Nanobody designs against ribosomal protein bL12

The target was bL12, a protein of the large ribosomal subunit.

Target sequence: MSNIESIVEKLSSLTLLQAAELSKRLEEEWGVSAAAPVAVVASAAGESAAAVAEKTEFEVFLEGFDAKKKISVIKEVRAITELGLKEAKDFVESAPKSLKTGVSKDEAEELKKKLEAAGATIILR

Starting nanobody, numbered sequentially rather than by an antibody scheme: QVQLVESGGGLVQAGGSLRLSCAASGRTFRIKAYGWFRQAPGKEREIVGAIHWRFDITYYADSVRGRVTISRDYAQNTVYLQMNSLKPEDTAVYYCAASRIARYFSKKDPEKYDYWGQGTQVTVSS

Modelled complex:
């Protein structure tokens, strides 16, 4: 059995929610934003009609941050980007600046939630 | 195995512009960052800039800051280096490099990068 066929077999056993989570994780891991139908295939069955009417790609824009929470924001950026301290600090201090473009609605909202909890101001556009 | 192929090099007059491309193929799913390096005759290979693959986070060396822009196209799995206001000292072979480690983004040490292209020549005439 080829590796691809084995992977397809395991994917076929996933629930709709598990498949959506896997797709989201793969997009983050590979740094890609799949077309809306592909990226959310398992979840898209119920959402495809609504997704046609909605914006499918977002920009996660770092507008700024609470100065008292600068360190917390830097730590969160390090966690989500896997950057070193210096690189994450430099990025946060360069705000306002785009963090990521071409992001699905679900991923954009997750990034916004995490970063705003840390003290950042995030614009989804 | 990952393959990187640079293109877009050539001869250009000082003050001109070029856009280099780096097409990635093979097992690219674990690449976290791409870098552009250059090597002039008789000099060591030096970083020009780098881009995080998943996020819009870039680095540019001071020698080229303000004159170059790195971008990418996810659908074509391609990274670009736009160079403007080119100078004769920009003459070099330009290499695309890739790293599987995100925190090695912007590191000047070529050993931090896992994959390399064969390079494309850029020549800037006065």
């Amino acid at each position: 059995m080829s590796n691809i066929e084995s992977i397809v077999e395991k994917l076929s056993s996933l629930t709709l929610l598990q498949a959506a989570e896997l797709s989201k994780r793969l997009e983050e891991e590979w740094g890609v934003s799949a077309a809306a139908p592909v990226a959310v295939v398992a979840s898209a069955a119920g959402e495809s009609a609504a997704a046609v009417a909605e914006k499918t790609e977002f920009e996660v824009f770092l507008e700024g941050f609470d100065a008292k929470k600068k360190i917390s924001v830097i730590k969160e950026v390090r966690a989500i980007t896997e950057l070193g301290l210096k690189e994450a600090k430099d990025f946060v201090e360069s705000a306002p600046k785009s963090l990521k473009t071409g992001v699905s609605k679900d991923e954009a909202e997750e990034l916004k939630k995490k970063l705003e909890a840390a003290g950042a101001t995030i614009i989804l556009r | 195995q990952v393959q990187l192929v640079e293109s877009g090099g050539g001869l250009v007059q000082a003050g001109g512009s070029l856009r280099l491309s780096c097409a990635a193929s093979g097992r690219t799913f674990r690449i976290k960052a791409y870098g552009w390096f250059r090597q002039a005759p008789g000099k060591e290979r030096e970083i020009v800039g780098a881009i995080h693959w998943r996020f819009d986070i870039t680095y540019y060396a001071d020698s080229v800051r303000g004159r170059v822009t790195i971008s990418r196209d996810y659908a074509q799995n391609t990274v670009y280096l736009q160079m403007n206001s080119l100078k004769p000292e920009d003459t070099a072979v330009y290499y695309c490099a890739a790293s599987r480690i995100a925190r090695y983004f912007s590191k000047k040490d070529p050993e931090k990068y896992d994959y390399w292209g064969q390079g494309t020549q850029v020549t800037v005439s006065s």

The site on the target comprised helical residues including Ile80, Thr81, Glu87 and Phe91, a loop from Glu82 to Gly84, and a strand from Ser98 to Thr101. The starting nanobody's CDR2 lay against the strand and the Thr81 region, CDR3 met the loop and Glu87, and Lys32 of CDR1 formed a salt bridge with target Glu82. All structures and effects on binding came from computer modelling, with nothing measured. Every mutation below was in the nanobody, and each design was made from and compared with the running best.

1. Asp56Gly/Arg103Lys changed CDR2 and CDR3. Asp56 had hydrogen-bonded to target Leu99 and Thr101 and rested against Lys100, while Arg103 had paired its backbone with target Glu82 and touched Leu83. The calculation strongly disfavored the design, and no reliable binding arrangement emerged. Glycine lacks aspartate's hydrogen-bonding side chain and loosens the backbone, which may have released the target strand, although Lys103 could also have contributed.

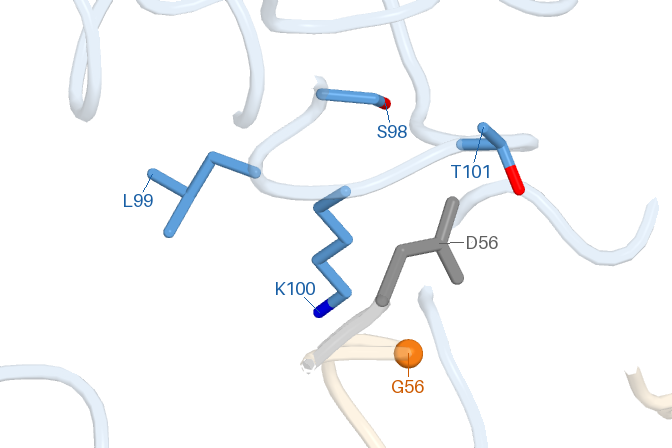
Asp56Gly beside target Ser98 to Thr101, with the old side chain in gray, the new in orange and target residues in blue. In every panel, a dashed line is a polar contact in that particular model; the discussion ignores those that don't recur across predictions.

2. Phe105Met/Lys108Ala altered two CDR3 residues: Phe105 had leaned on target Leu83, and Lys108 had made no lasting contact. The result was expected to be a stronger binder and became the running best. Met105 kept the Leu83 contact, Ala108 stayed clear, and nanobody Ser106 now settled against target Glu87. Flexible methionine may have fitted beside the leucine more easily than a rigid ring, but its effect could not be separated from that of Ala108.

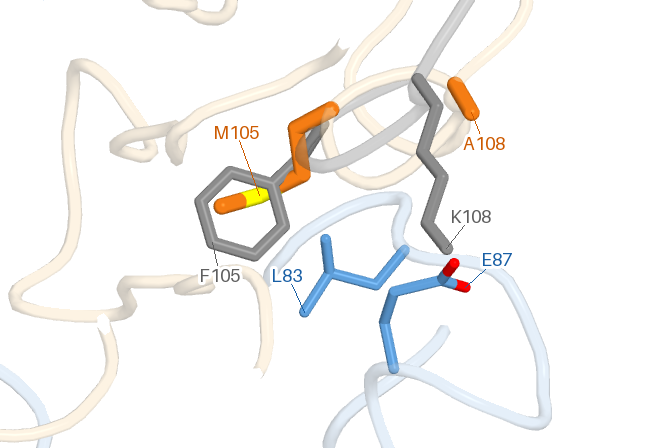
Phe105Met/Lys108Ala with target Leu83 and Glu87.

3. His52Arg/Ser106Gly replaced a CDR2 histidine that had bonded to the backbone of target Thr81 and touched Leu83, and a serine that had hydrogen-bonded to target Glu87. A weaker binder was predicted, so neither mutation was kept. Arg52 reproduced the histidine's contacts, but Gly106 left Glu87 and the nanobody shifted, trading several other contacts. Loss of the serine hydroxyl, a good partner for a carboxylate, was a plausible cause, as was the extra length of arginine.

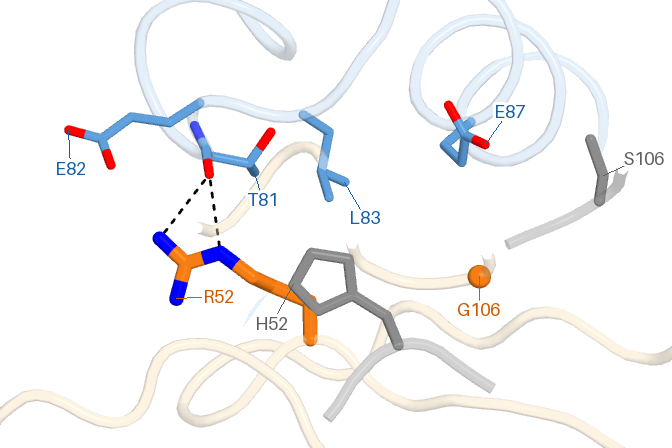
His52Arg/Ser106Gly with target Thr81, Glu82, Leu83 and Glu87.

4. Phe55Trp/Ile57Leu reshaped the hydrophobic face of CDR2. Phe55 had nestled among target Ile80, Thr81, Leu99 and Lys100, and Ile57 against target Thr81, Leu83 and Phe91. The pair was heavily disfavored by the calculation, which could not place the nanobody with confidence. Both replacements were still hydrophobic, suggesting that shape mattered: tryptophan is larger, and leucine branches at a different carbon.

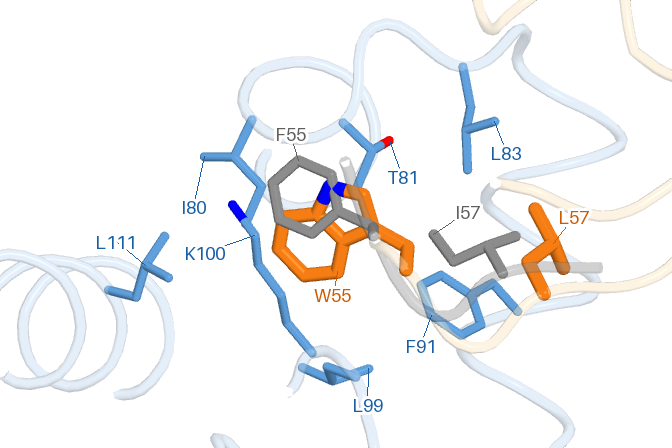
Phe55Trp/Ile57Leu among target Ile80, Thr81, Leu83, Phe91, Leu99 and Lys100.

5. Phe29Leu/Phe55Leu removed two aromatic rings, one in CDR1 that had touched target Trp30 and the one in CDR2 between target Ile80 and Leu99. This design was expected to be a much weaker binder, and its position on the target was uncertain. Leucine offers less surface than a flat phenyl ring and may have filled either site poorly.

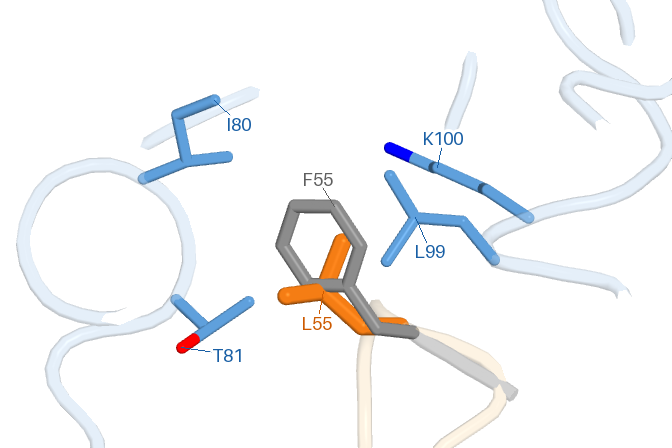
Phe55Leu laid onto the earlier design's pose, with target Ile80, Thr81, Leu99 and Lys100.

6. Arg30Ser/Ile101Ser put serine at two peripheral positions. Arg30 in CDR1 had only grazed target Glu29, and Ile101 in CDR3 had no regular partner. The calculation favored the design, making it the running best. Neither serine held a target contact, but nanobody Arg103 gained a backbone hydrogen bond to target Gly84 while leaving Leu83, and nanobody Ala102 eased away from target Glu82. The benefit may have been indirect, through a reseating of CDR3 on the target loop.

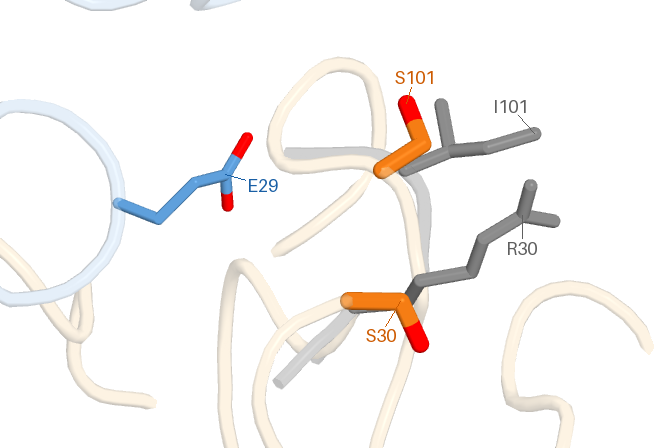
Arg30Ser/Ile101Ser with target Glu29.

7. Arg54Lys/Phe55Leu changed neighbors in CDR2. Arg54 had sat near the like charge of target Lys100, and Phe55 in the patch around target Ile80 and Leu99. Predicted binding was far weaker, with no dependable model of the complex. Lysine retained the positive charge, so it probably offered no relief to offset the missing ring.

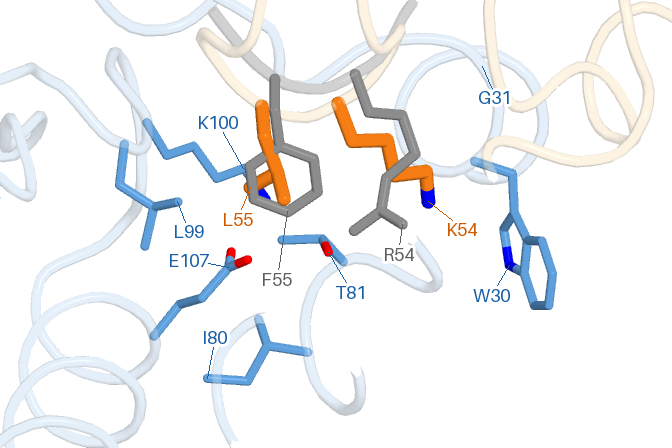
Arg54Lys/Phe55Leu with target residues including Ile80, Leu99, Lys100 and Glu107.

8. Arg103Val/Ser106Asn acted on CDR3. Arg103 had bonded through its backbone to target Gly84, with its charge near target Arg78, and Ser106 had hydrogen-bonded to target Glu87. The design was disfavored by the calculation and dropped. Val103 preserved the backbone bond, whereas Asn106 touched Glu87 without bonding to it. Any gain from removing the like charge seemed to be outweighed, perhaps because the longer amide could not reproduce serine's geometry.

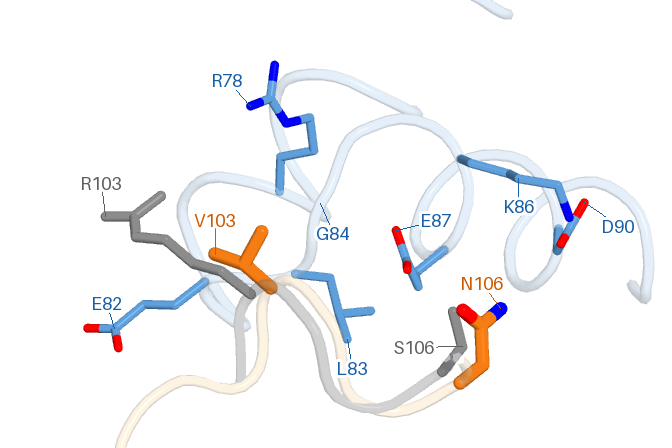
Arg103Val/Ser106Asn with target residues including Arg78, Gly84 and Glu87.

9. Tyr104Leu/Ser106Arg changed a tyrosine that had merely brushed target Glu87 and the serine bonded to it. The expectation was a much weaker binder. Leu104 remained marginal, and Arg106 lay against Glu87 without forming a salt bridge, close to positively charged target Lys86. The nanobody moved, and its Arg103 lost the bond to target Gly84. Bulk and charge repulsion at position 106 probably contributed, showing why the neighbors of an acidic residue also need checking.

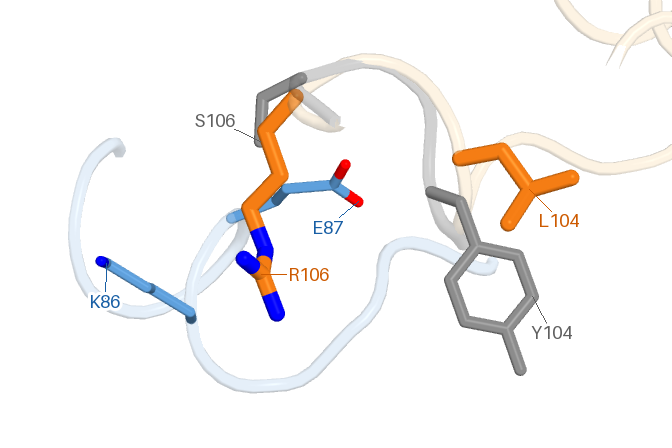
Tyr104Leu/Ser106Arg with target Lys86 and Glu87.

10. Ala102Gly/Met105Ile replaced an alanine that had lightly touched target Thr81 through Gly84 and the methionine resting on target Leu83. The calculation disfavored it by a wide margin. Gly102 still only skimmed the loop, Ile105 met Glu87 instead of Leu83, and nanobody His52 also lost Leu83. Shorter, branched isoleucine may have lacked the reach to cover that leucine, and glycine may have slackened CDR3.

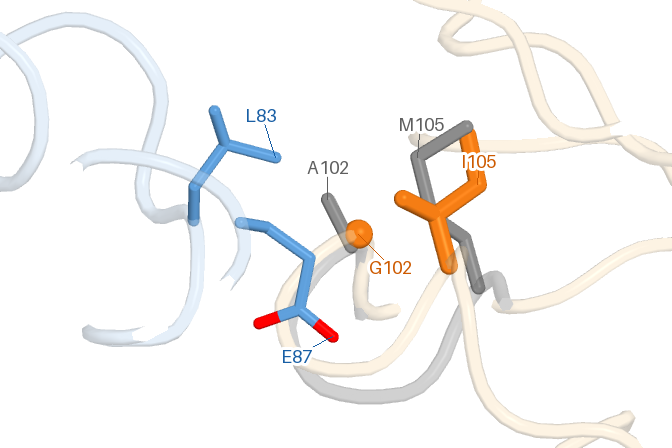
Ala102Gly/Met105Ile with target Leu83 and Glu87, the old binder laid onto the new pose.

11. Phe55Leu/Tyr59Arg altered the ring beside target Ile80 and Leu99, together with a CDR2 tyrosine that had lain on target Glu87 and bonded to its backbone. The design was expected to be a far weaker binder and could not be positioned reliably. Arginine can pair with glutamate, but any such benefit evidently did not make up for the loss of both aromatic side chains.

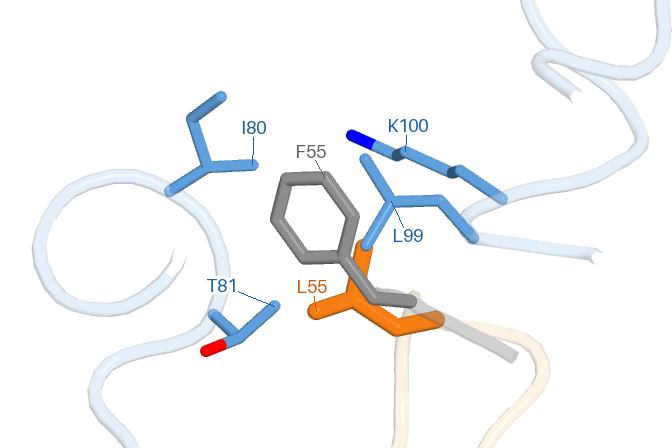
Phe55Leu with target Ile80, Thr81, Leu99 and Lys100.

12. Arg54Gln/Ser106Gly removed the positive charge near target Lys100 and the hydroxyl bonded to target Glu87. The calculation disfavored the combination, leaving the running best unchanged. Gln54 hardly reached Lys100, Gly106 lost Glu87, and the nanobody shifted, with its Ala102 and Arg103 returning to target Glu82. The resemblance to design 3 pointed toward the missing serine, although neither design changed it alone.

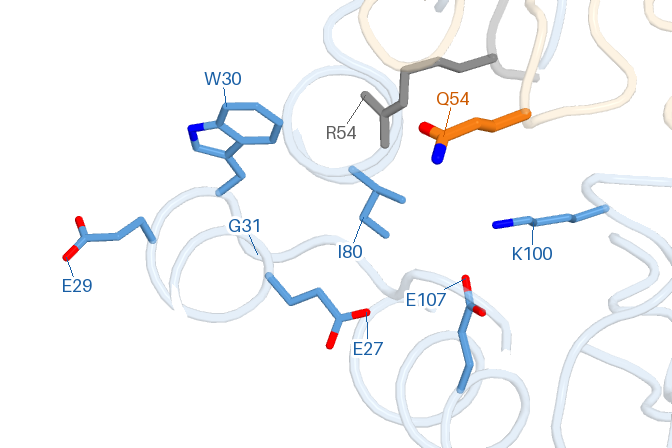
Arg54Gln with target residues including Trp30, Ile80, Lys100 and Glu107.

13. Lys107Arg/Asp109Glu made two charge-preserving changes in CDR3. Lys107, salt-bridged to target Glu87 at the start, by now only grazed Lys86 and Glu87, and Asp109 had no stable contact. Expected to be a stronger binder, this design became the running best. Arg107 formed a salt bridge with Glu87, while Glu109 stayed off the target. Arginine's broad guanidinium group suits a carboxylate, making it the likelier contributor.

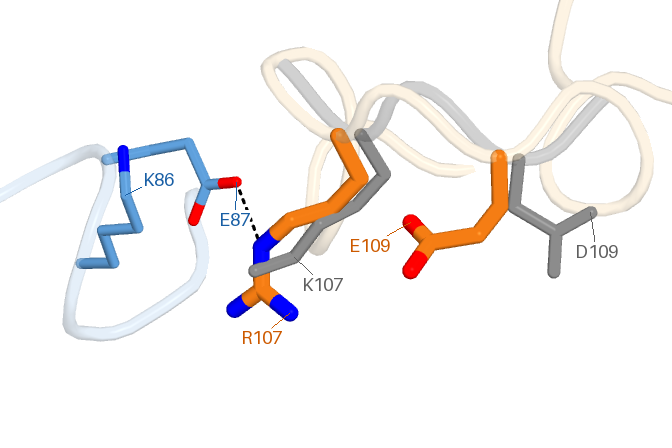
Lys107Arg/Asp109Glu with target Lys86 and Glu87.

14. Glu111Ser/Lys112Tyr replaced two charged CDR3 residues, neither of which had held a contact with the target. The calculation favored the pair, and both mutations entered the running best. The new residues also stayed away from the target, so their contacts did not explain the gain.

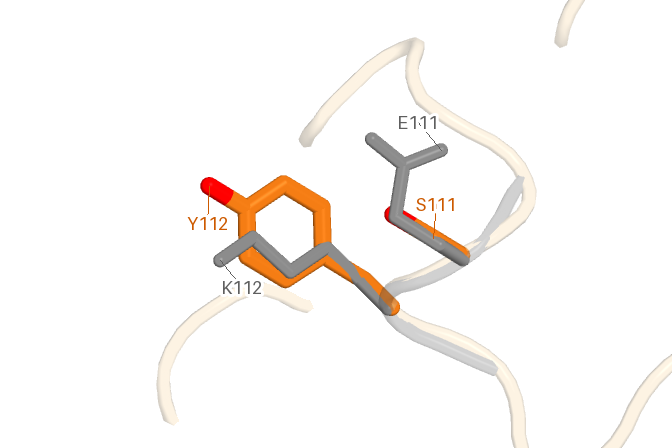
Glu111Ser/Lys112Tyr, the old binder laid onto the new pose, with no target residue near enough to draw.

15. Phe55Leu/Ser106Arg changed the ring near target Ile80 and Leu99 and the serine that now bonded to target Glu87 through both backbone and side chain. A much weaker binder was predicted, without a trustworthy binding arrangement. Every design containing Leu55 had ended this way, whatever the accompanying mutation, which strongly implicated the loss of phenylalanine.

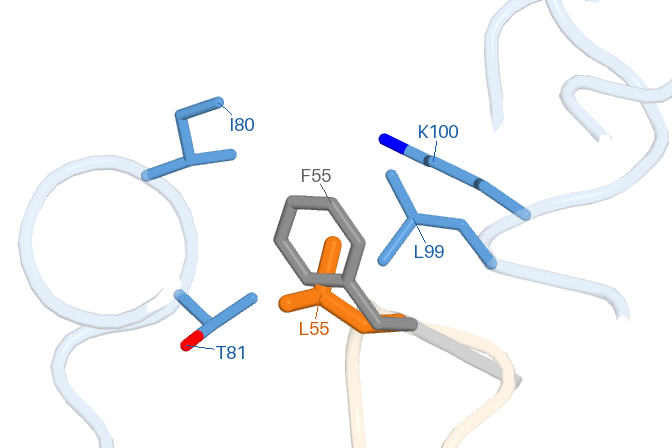
Phe55Leu laid onto the earlier design's pose, beside target Ile80, Thr81, Leu99 and Lys100.

16. Ala102Arg/Arg103Ser moved arginine one place along CDR3. Ala102 had skimmed target Thr81 through Gly84 and Glu87, and Arg103 had bonded to the backbone of target Gly84. The design was sharply disfavored by the calculation, even though Arg102 formed a salt bridge with target Glu82 and Ser103 kept the backbone bond. These contacts did not account for the decline; crowding at position 102 or loss of the Arg103 side chain might have.

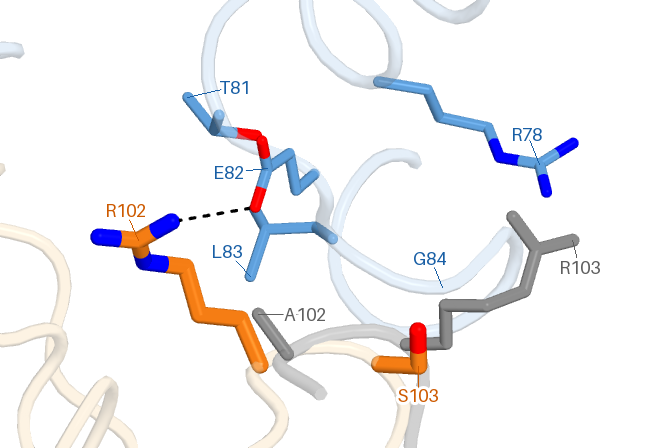
Ala102Arg/Arg103Ser with target Arg78 and Thr81 to Gly84.

The best overall was design 14, which carried Arg30Ser/Ile101Ser/Phe105Met/Lys107Arg/Lys108Ala/Asp109Glu/Glu111Ser/Lys112Tyr. It had a confidently modelled interface and was expected to be a much stronger binder than the start.

Final sequence: QVQLVESGGGLVQAGGSLRLSCAASGRTFSIKAYGWFRQAPGKEREIVGAIHWRFDITYYADSVRGRVTISRDYAQNTVYLQMNSLKPEDTAVYYCAASRSARYMSRAEPSYYDYWGQGTQVTVSS

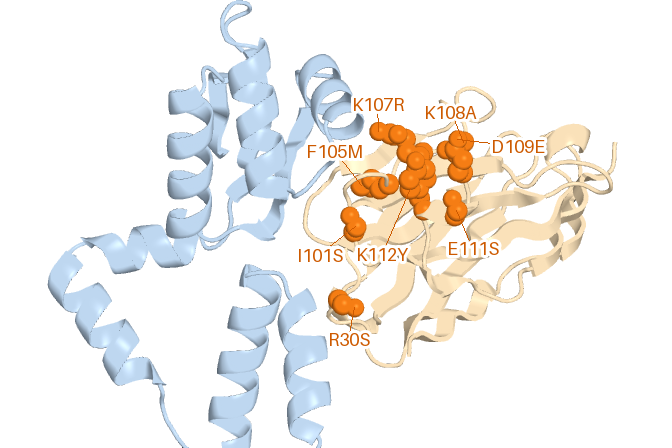
The final complex, with the target pale blue, the nanobody pale orange and side chains differing from the start as orange spheres.

Although mutations always came in pairs, the predictions favored a consistent pattern. In CDR2 they favored phenylalanine at 55 against target Ile80 and Leu99, aspartate at 56 bonded to the target strand, and isoleucine at 57 against target Leu83 and Phe91. Nanobody His52 and flexible Met105 covered target Leu83, nanobody Lys32 paired with target Glu82, and nanobody Ala102 and Arg103 lay along the target loop. Around target Glu87 they favored tyrosine at 59, a small hydroxyl at 106 and arginine at 107. They disfavored designs that resized Phe55, replaced Ser106, put glycine at 56 or 102, or brought arginine to 102, even when a new salt bridge resulted. The favored route left CDR2 intact and adjusted positions 105 and 107 along with residues at the edge of the interface.